Engineer: The target is bL21, a protein of the bacterial large ribosomal subunit: MYAIVESGGKQYKVQEGELFRVELLKSEEGSTLDISDVLAVVDGDNFKFGTPRVEGAKVVCSVLKHDKAKKILVFKYKPKKNYRRKQGHRQPYTLLKVEKIEA

The starting design is a 77-residue minibinder: SLYEEMMRVVEIAENAMKGLKRDYGKYVRKFKNFVLEVLKDESMSDEEKREYILRQARALLIGFEILKELEEEEENQ

Computed backbone of the complex, before any changes:
């Protein structure tokens, strides 16, 4: 069974037991969180499509951690500017585990 | 126009549905009705309407991709 959910303006295809990264949330690590913005559910050949949401559906998640993605380097050629460090950027995210899809 | 753009999005969904063995036409009709209702909503700007419709379009198309994969698995058994 799959659910298509929205968090932080982005859509994610998830199934039970899956770990997935979303835009940083304020929920505490170790807490449980329900995502009610369920846009669609696919269970075998059974399809539920929301306009805008699948009513009564939710995805129950565990908040595993808040962290930052691996560093990416933003680099441009700068003549003799070695004293300015390349700015590493790490996108904040929340790691969720799908505990249950209720549809 | 925004109407014409969004009707092209409905057409994309129709074409994706035709790639499936089962008839999911009722969901494309449900999506089209949603698009028409959003386009009539005077409380939304054109950009808000576009974003809202495309959000639902992506969800529908992802759903059709899942269904297509399941059909292909059945064919290979």
């Amino acid at each position: 069974m799959y659910a298509i959910v929205e968090s932080g303006g982005k859509q994610y295809k998830v199934q039970e037991g899956e770990l997935f990264r979303v835009e940083l949330l304020k929920s505490e690590e170790g807490s449980t969180l329900d995502i009610s913005d369920v846009l669609a559910v696919v269970d075998g050949d059974n399809f539920k499509f929301g306009t805008p949401r699948v009513e009564g559906a939710k995805v129950v998640c565990s908040v595993l951690k808040h962290d930052k993605a691996k560093k990416i380097l933003v680099f441009k050629y700068k003549p003799k500017k070695n004293y300015r460090r390349k700015q590493g950027h790490r996108q904040p995210y929340t790691l969720l585990k799908v505990e249950k899809i209720e549809a | 126009s925004l109407y014409e753009e969004m009707m092209r999005v409905v057409e994309i969904a129709e074409n994706a549905m035709k790639g499936l063995k089962r008839d999911y036409g009722k969901y494309v009709r449900k999506f089209k009705n949603f698009v028409l209702e959003v386009l009539k909503d005077e409380s939304m700007s054109d950009e808000e309407k576009r974003e809202y419709i495309l959000r639902q379009a992506r969800a529908l198309l992802i759903g059709f991709e899942i269904l297509k994969e399941l059909e292909e698995e059945e064919e290979n058994q």

How does it sit?

Analyst: Every structure and binding effect here is a prediction, not a measurement. The binder's third helix lies across target strands carrying Ile4, Leu39 and Val42. Its second helix covers the target's Phe47, Phe49 and Thr51, and a binder loop reaches the target's Asp45.

Engineer: The first round changes binder lysine 30 to glutamate and phenylalanine 64 to valine. Lys30 hydrogen-bonds to the target's Phe49 backbone and touches Thr51; Phe64 rests against target Phe47. Is binding preserved?

Analyst: No, predicted binding falls sharply. Neither replacement keeps a steady contact. Binder Met17 now reaches Phe47, but Tyr24 and Leu67 lose target Asp45. Removing a hydrogen-bond donor and an aromatic ring could both contribute.

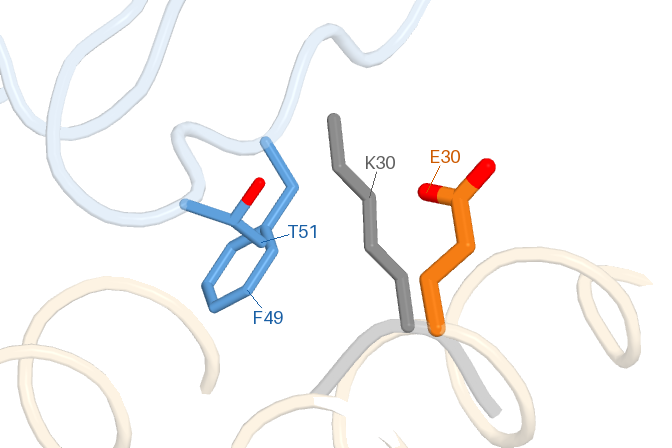
Lysine 30 to glutamate beside target Phe49 and Thr51, with the old side chain gray, the new one orange and target residues blue. These views use one predicted model apiece and draw its polar contacts as dashes; the text counts only contacts that most of the models share.

Engineer: Next come arginine 22 to glycine, tyrosine 27 to threonine, phenylalanine 34 to methionine and arginine 58 to leucine. On the target, the old residues respectively salt-bridge Asp45, hold Phe47 by packing and a backbone hydrogen bond, touch Thr51 and hydrogen-bond to Gln11. Would this bind less well?

Analyst: Yes, far less well in the prediction. No reliable pose emerges, so the contacts cannot single out a cause.

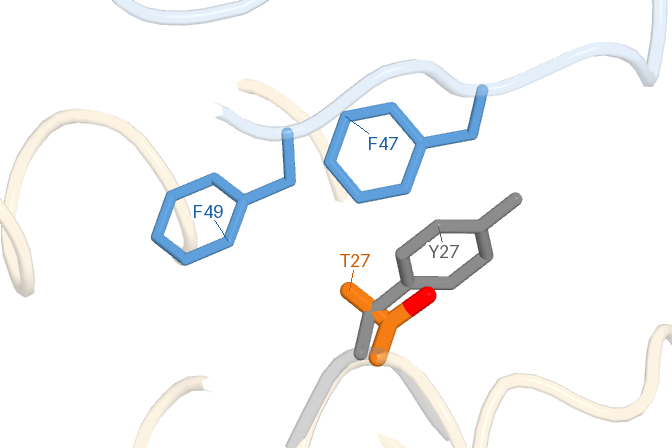
Tyrosine 27 to threonine, overlaid on the earlier pose, near target Phe47 and Phe49.

Engineer: Take arginine 22 to glutamine, phenylalanine 34 to tyrosine, isoleucine 66 to valine and leucine 67 to asparagine. Ile66 touches target Tyr2, Lys13 and Val42, while Leu67 touches Val42, Asp45 and Phe47. Does this favor binding?

Analyst: It strongly disfavors predicted binding, and the placement is uncertain. Smaller or more polar side chains may cover Val42 poorly, though the other mutations could matter too.

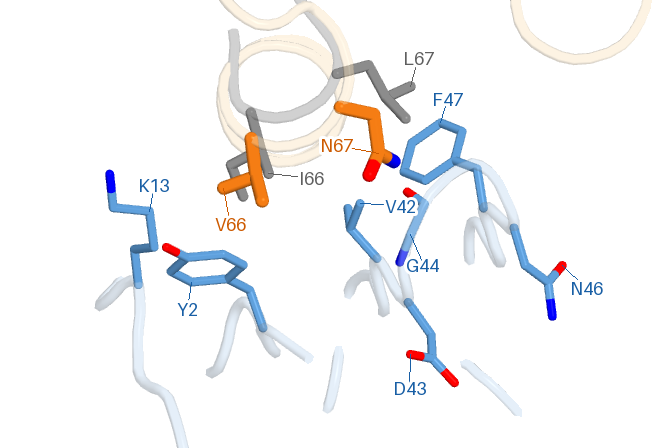
Isoleucine 66 to valine and leucine 67 to asparagine, overlaid on the earlier pose, near target Tyr2, Val42 and Phe47.

Engineer: What about arginine 58 to threonine, at the hydrogen bond to target Gln11, with leucine 70 to lysine, against target Gly44? Better, worse or the same?

Analyst: Better, as modelled, and this becomes the incumbent. Thr58 lies against Gln11 without that bond, and Lys70 still meets Gly44. Lysine may suit the acidic loop around Gly44, but no salt bridge appears, and neither mutation can take sole credit.

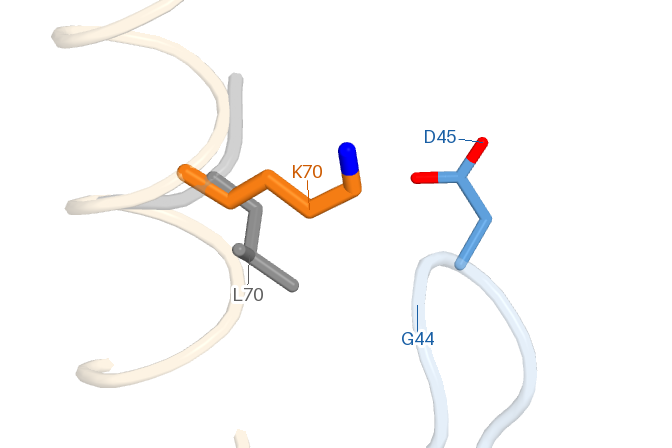
Leucine 70 to lysine beside target Gly44 and Asp45.

Engineer: Now leucine 60 to valine and leucine 67 to glutamate. Leu60 touches target Phe47 and Phe49, and Leu67 also borders Phe47. Improvement or regression?

Analyst: A large predicted regression, with no trustworthy pose. Valine shortens the reach toward the rings, and glutamate puts negative charge near hydrophobic groups and target Asp45. Either could hurt.

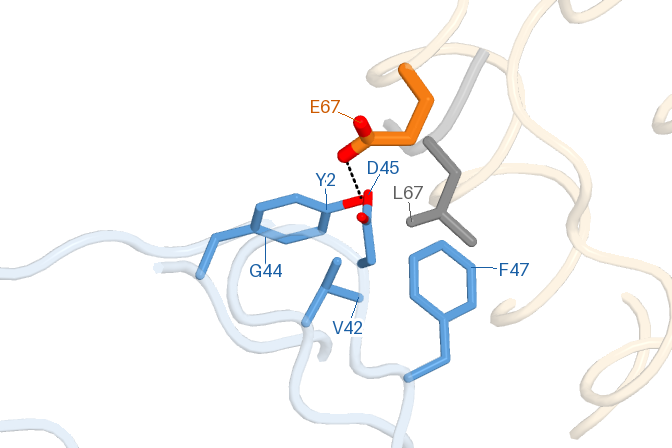
Leucine 67 to glutamate near target Val42, Asp45 and Phe47.

Engineer: Consider tyrosine 27 to glutamate and phenylalanine 34 to glutamate, replacing the rings against target Phe47 and Thr51. Is binding preserved?

Analyst: Yes, predicted binding is essentially preserved, and the incumbent stays. Glu27 loses the backbone hydrogen bond but touches Phe47 and Phe49, while Glu34 keeps Thr51. Apparently neither position requires a ring.

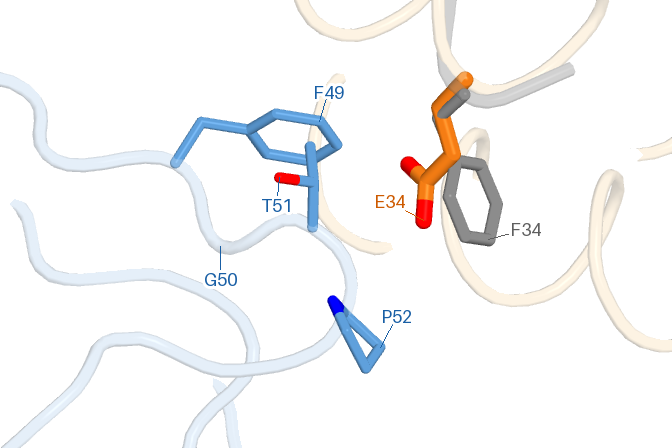
Phenylalanine 34 to glutamate near target Thr51 and Pro52.

Engineer: Then arginine 55 to lysine and glutamine 56 to arginine. Arg55 salt-bridges target Glu6 and touches Leu39; Gln56 hydrogen-bonds to the target backbone at Gly50 and Pro52. Would binding be weaker?

Analyst: Yes, it is expected to be much weaker, and the binder finds no dependable placement. Lysine keeps the charge but has less reach, and arginine lacks glutamine's acceptor oxygen, so precise geometry may matter here.

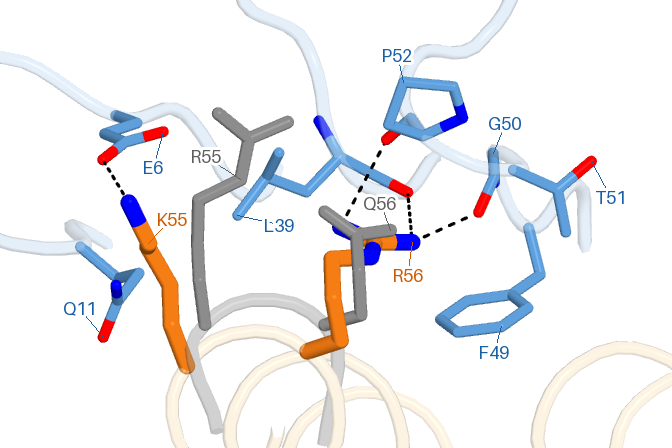
Arginine 55 to lysine and glutamine 56 to arginine near target Glu6, Gly50 and Pro52.

Engineer: This round has tyrosine 52 to isoleucine, alanine 59 to aspartate, phenylalanine 64 to tyrosine and isoleucine 66 to lysine. Tyr52 touches target Pro52, Ala59 touches Ile4 and Leu39, and the others meet Phe47 and the Val42 patch. Favorable or unfavorable?

Analyst: Strongly unfavorable for computed binding, with the pose unresolved. Burying charges at 59 and 66 is a plausible cost, as is placing lysine beside target Lys13.

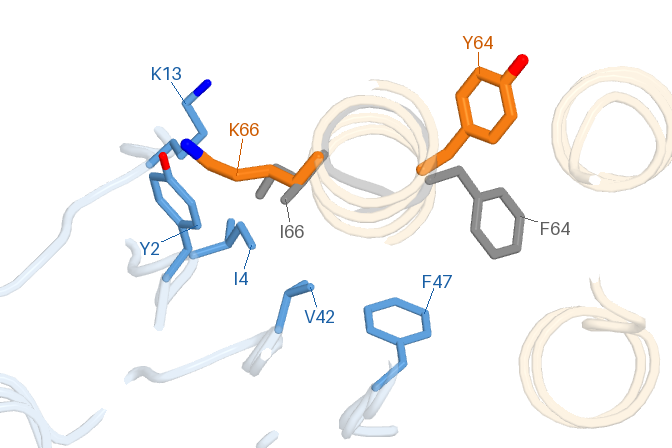
Phenylalanine 64 to tyrosine and isoleucine 66 to lysine, overlaid on the earlier pose, near target Lys13, Val42 and Phe47.

Engineer: How do arginine 22 to tyrosine, lysine 30 to threonine, phenylalanine 34 to tyrosine and glutamine 56 to glutamate compare? The old residues span the target's Asp45 and its Phe49 to Pro52 stretch.

Analyst: Far worse in predicted binding, without a credible pose. Glutamate cannot donate hydrogen bonds to backbone carbonyls as glutamine can, which is one possible cause among several.

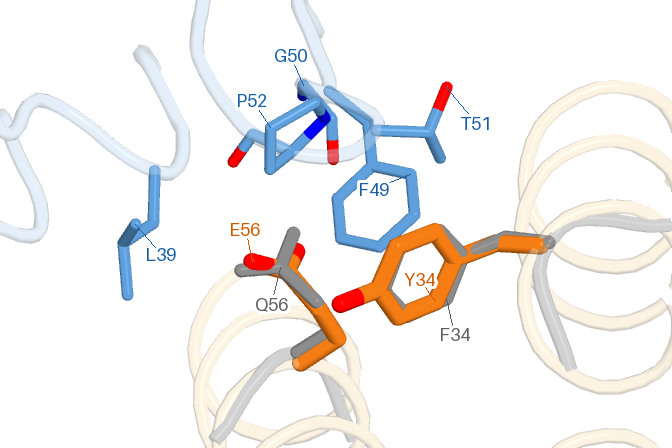
Glutamine 56 to glutamate and phenylalanine 34 to tyrosine, overlaid on the earlier pose, near target Gly50, Thr51 and Pro52.

Engineer: Here is lysine 30 to histidine alone, where the lysine bonds to the target's Phe49 backbone and touches Thr51. Improvement or regression?

Analyst: A steep predicted regression. His30 loses the bond and only grazes Thr51. Its rigid ring may fit poorly where a flexible chain lay.

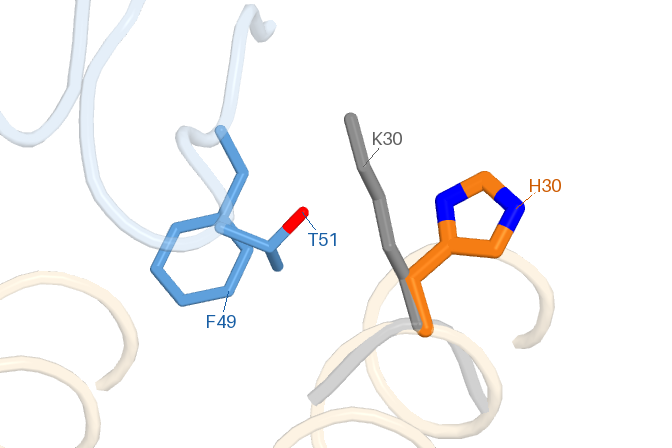
Lysine 30 to histidine beside target Phe49 and Thr51.

Engineer: And tyrosine 27 to threonine alone, replacing the ring and its backbone hydrogen bond at target Phe47? Is binding preserved?

Analyst: Preserved and improved in the prediction, making this the incumbent. Thr27 gives up the bond but touches both Phe47 and Phe49. A compact side chain may settle better against those rings. The second round's loss therefore probably involved its other mutations.

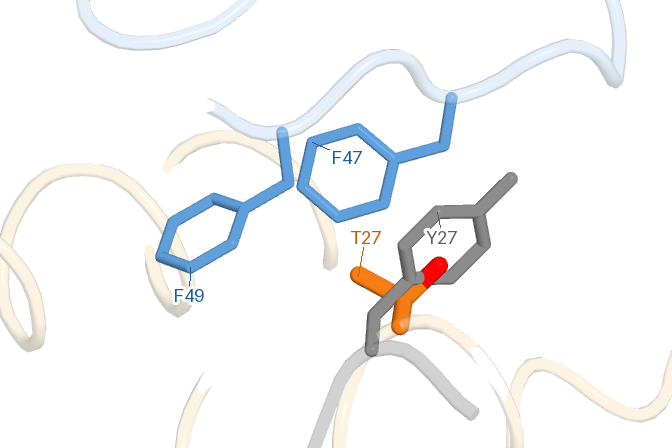
Tyrosine 27 to threonine beside target Phe47 and Phe49.

Engineer: Next are tyrosine 24 to valine, lysine 30 to glutamine, alanine 59 to glycine and leucine 67 to lysine. Tyr24 bonds to the target's Asp45 backbone and touches Phe47; the others meet Phe49, Leu39 and Val42. Would this bind less well?

Analyst: Yes, much less well as modelled, and its position is unclear. Valine lacks the hydroxyl, glycine can loosen a helix, and lysine brings charge to a hydrophobic patch. Their shares cannot be separated.

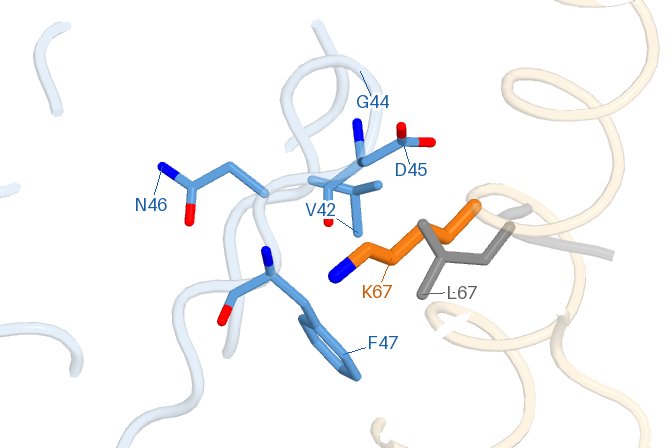
Leucine 67 to lysine, overlaid on the earlier pose, near target Val42, Asp45 and Phe47.

Engineer: In the incumbent, Arg22 touches target Asp45 without a salt bridge. Does arginine 22 to lysine favor or disfavor binding?

Analyst: Neither, by prediction, so it is not kept. Lys22 forms a salt bridge with Asp45, but such a pair may gain little when water competes for both charges.

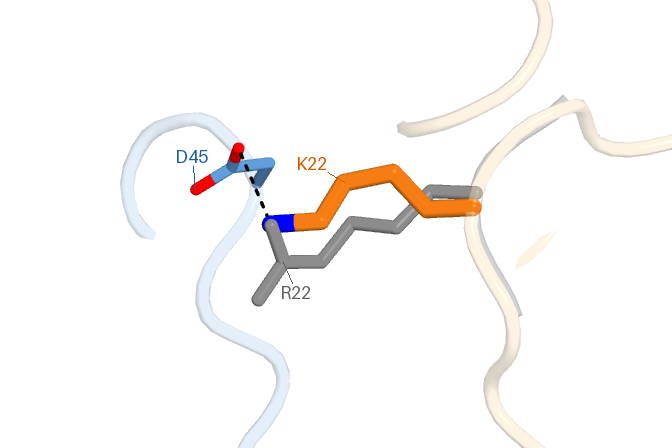
Arginine 22 to lysine beside target Asp45.

Engineer: Now arginine 22 to lysine comes with valine 38 to threonine, isoleucine 62 to threonine and glutamate 71 to glutamine. Ile62 touches target Ile4 and Lys13; Val38 and Glu71 have no steady target contact. Better, worse or the same?

Analyst: Predicted binding is better, and all four enter the incumbent. Lys22 touches Asp45, Thr62 keeps both neighbors, and positions 38 and 71 stay off the interface. Binder Arg55 gains a backbone hydrogen bond with target Gln11, and Thr58 regains contact there. Threonine may suit the partly polar surroundings of 62, but its effect is not isolated.

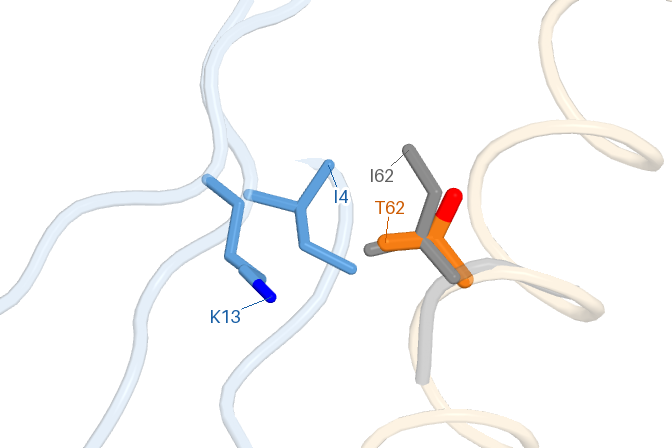
Isoleucine 62 to threonine beside target Ile4 and Lys13.

Engineer: Take phenylalanine 31 to methionine, phenylalanine 34 to lysine, glycine 63 to valine and leucine 67 to threonine. Phe31 touches target Phe49, and Phe34 touches Thr51 and Pro52. Gly63 skims Ile4, Val42 and Phe47, near Leu67. Improvement or regression?

Analyst: A large computed regression, with no convincing pose. Valine may crowd the helix's close approach at 63, while the other mutations thin the hydrophobic cover.

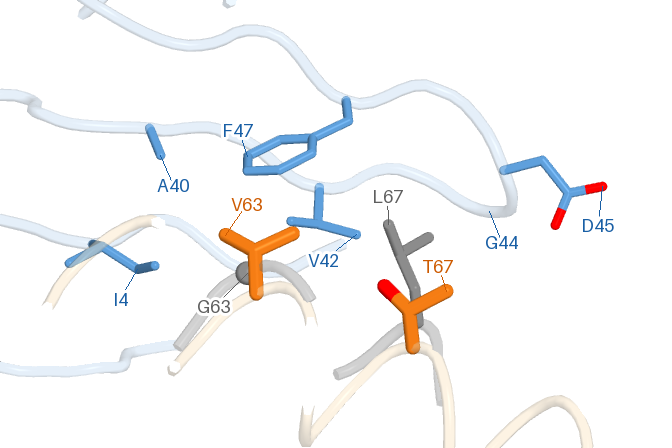
Glycine 63 to valine and leucine 67 to threonine, overlaid on the earlier pose, near target Ile4, Val42 and Phe47.

Engineer: What about threonine 27 to glutamate, glutamine 56 to tyrosine, threonine 58 to arginine and lysine 70 to leucine? The old residues meet the target's paired phenylalanines, Gly50 and Pro52 backbone, Gln11 and Gly44, respectively. Is binding preserved?

Analyst: No, predicted binding drops heavily. Glu27 keeps only Phe49, and Tyr56 trades its backbone bonds for contact with Phe49 and Thr51. Arg58 still touches Gln11, but Leu70 loses Gly44 and binder Phe34 loses Pro52. The missing bonds and the reversal of the fourth round probably both count.

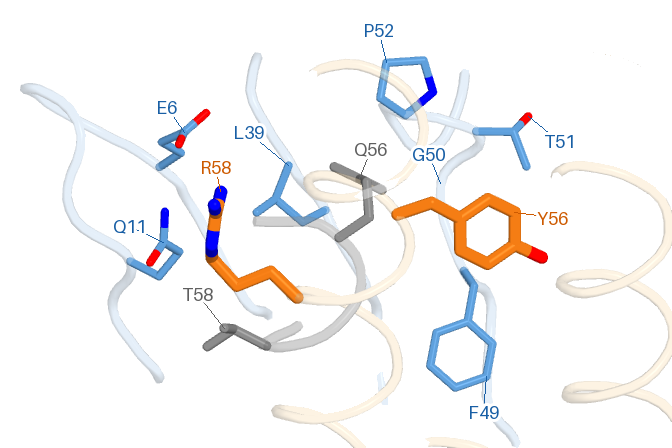
Glutamine 56 to tyrosine and threonine 58 to arginine near target Gln11, Phe49, Thr51 and Pro52.

Engineer: Then tyrosine 52 to arginine and lysine 68 to leucine. Tyr52 touches target Pro52, and Lys68 makes no lasting contact. Would this bind less well?

Analyst: No, about as well in the prediction, and the incumbent stays. Neither new residue engages the target steadily, suggesting that the tyrosine's contact is dispensable.

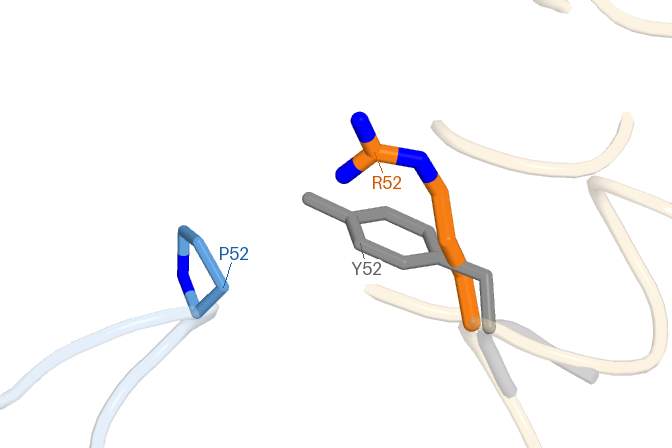
Tyrosine 52 to arginine near target Pro52.

Engineer: Consider lysine 30 to threonine and phenylalanine 34 to leucine. Lys30 bonds to the target's Phe49 backbone, and Phe34 covers Thr51 and Pro52. Does this favor or disfavor binding?

Analyst: Neither, as computed, so it is not carried forward. Thr30 only brushes Phe49 and Thr51, while Leu34 keeps Thr51. The lysine's bond is apparently not essential here, so its loss alone may not explain the histidine result.

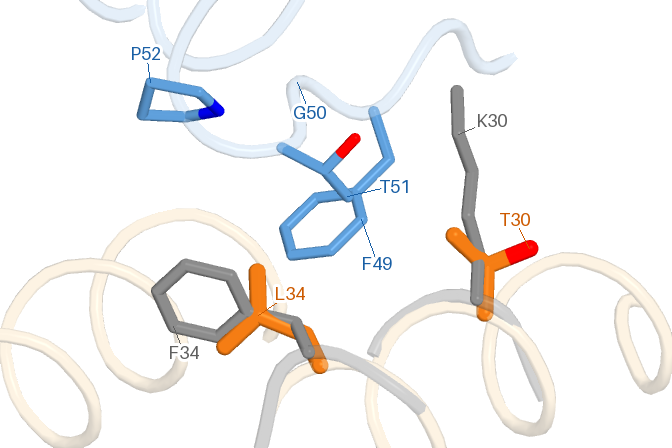
Lysine 30 to threonine and phenylalanine 34 to leucine near target Phe49, Thr51 and Pro52.

Engineer: Which design is best overall?

Analyst: The incumbent from round fourteen, with Lys22, Thr27, Thr38, Thr58, Thr62, Lys70 and Gln71. Its modelled interface is confident, and it is predicted to bind far better than the start: SLYEEMMRVVEIAENAMKGLKKDYGKTVRKFKNFVLETLKDESMSDEEKREYILRQATALLTGFEILKEKQEEEENQ

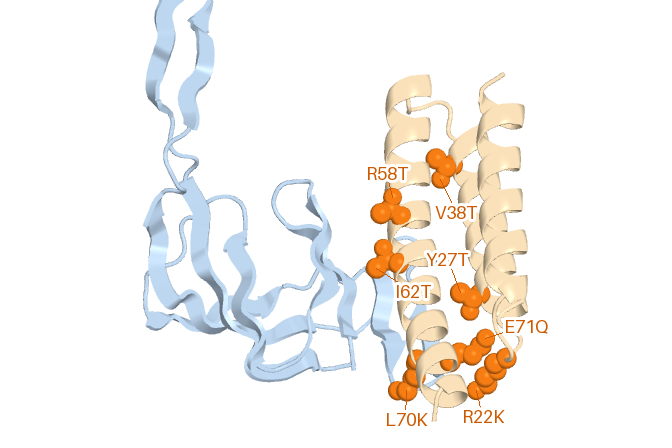
The final complex, with the target pale blue, the binder pale orange and side chains differing from the start as orange spheres.

Engineer: What does this target want from a binder?

Analyst: The predictions favor hydrophobic cover from binder Phe31, Leu60, Phe64, Ile66 and Leu67 over target Val42, Phe47 and Phe49, with small residues at 59 and 63. They also favor keeping binder Tyr24, Arg55 and Gln56 for polar contacts with target Asp45, Glu6 and the Gly50 to Pro52 backbone. These preferences rest on combined mutations, so individual shares remain uncertain.

Threonine at binder position 27 is the one isolated gain. Threonines at 58 and 62 and lysine at 70 are favored within their combinations, while 34 and 52 tolerate some variety. The predictions argue against histidine at 30, charge or shortened side chains in the hydrophobic center, and replacing Gln56.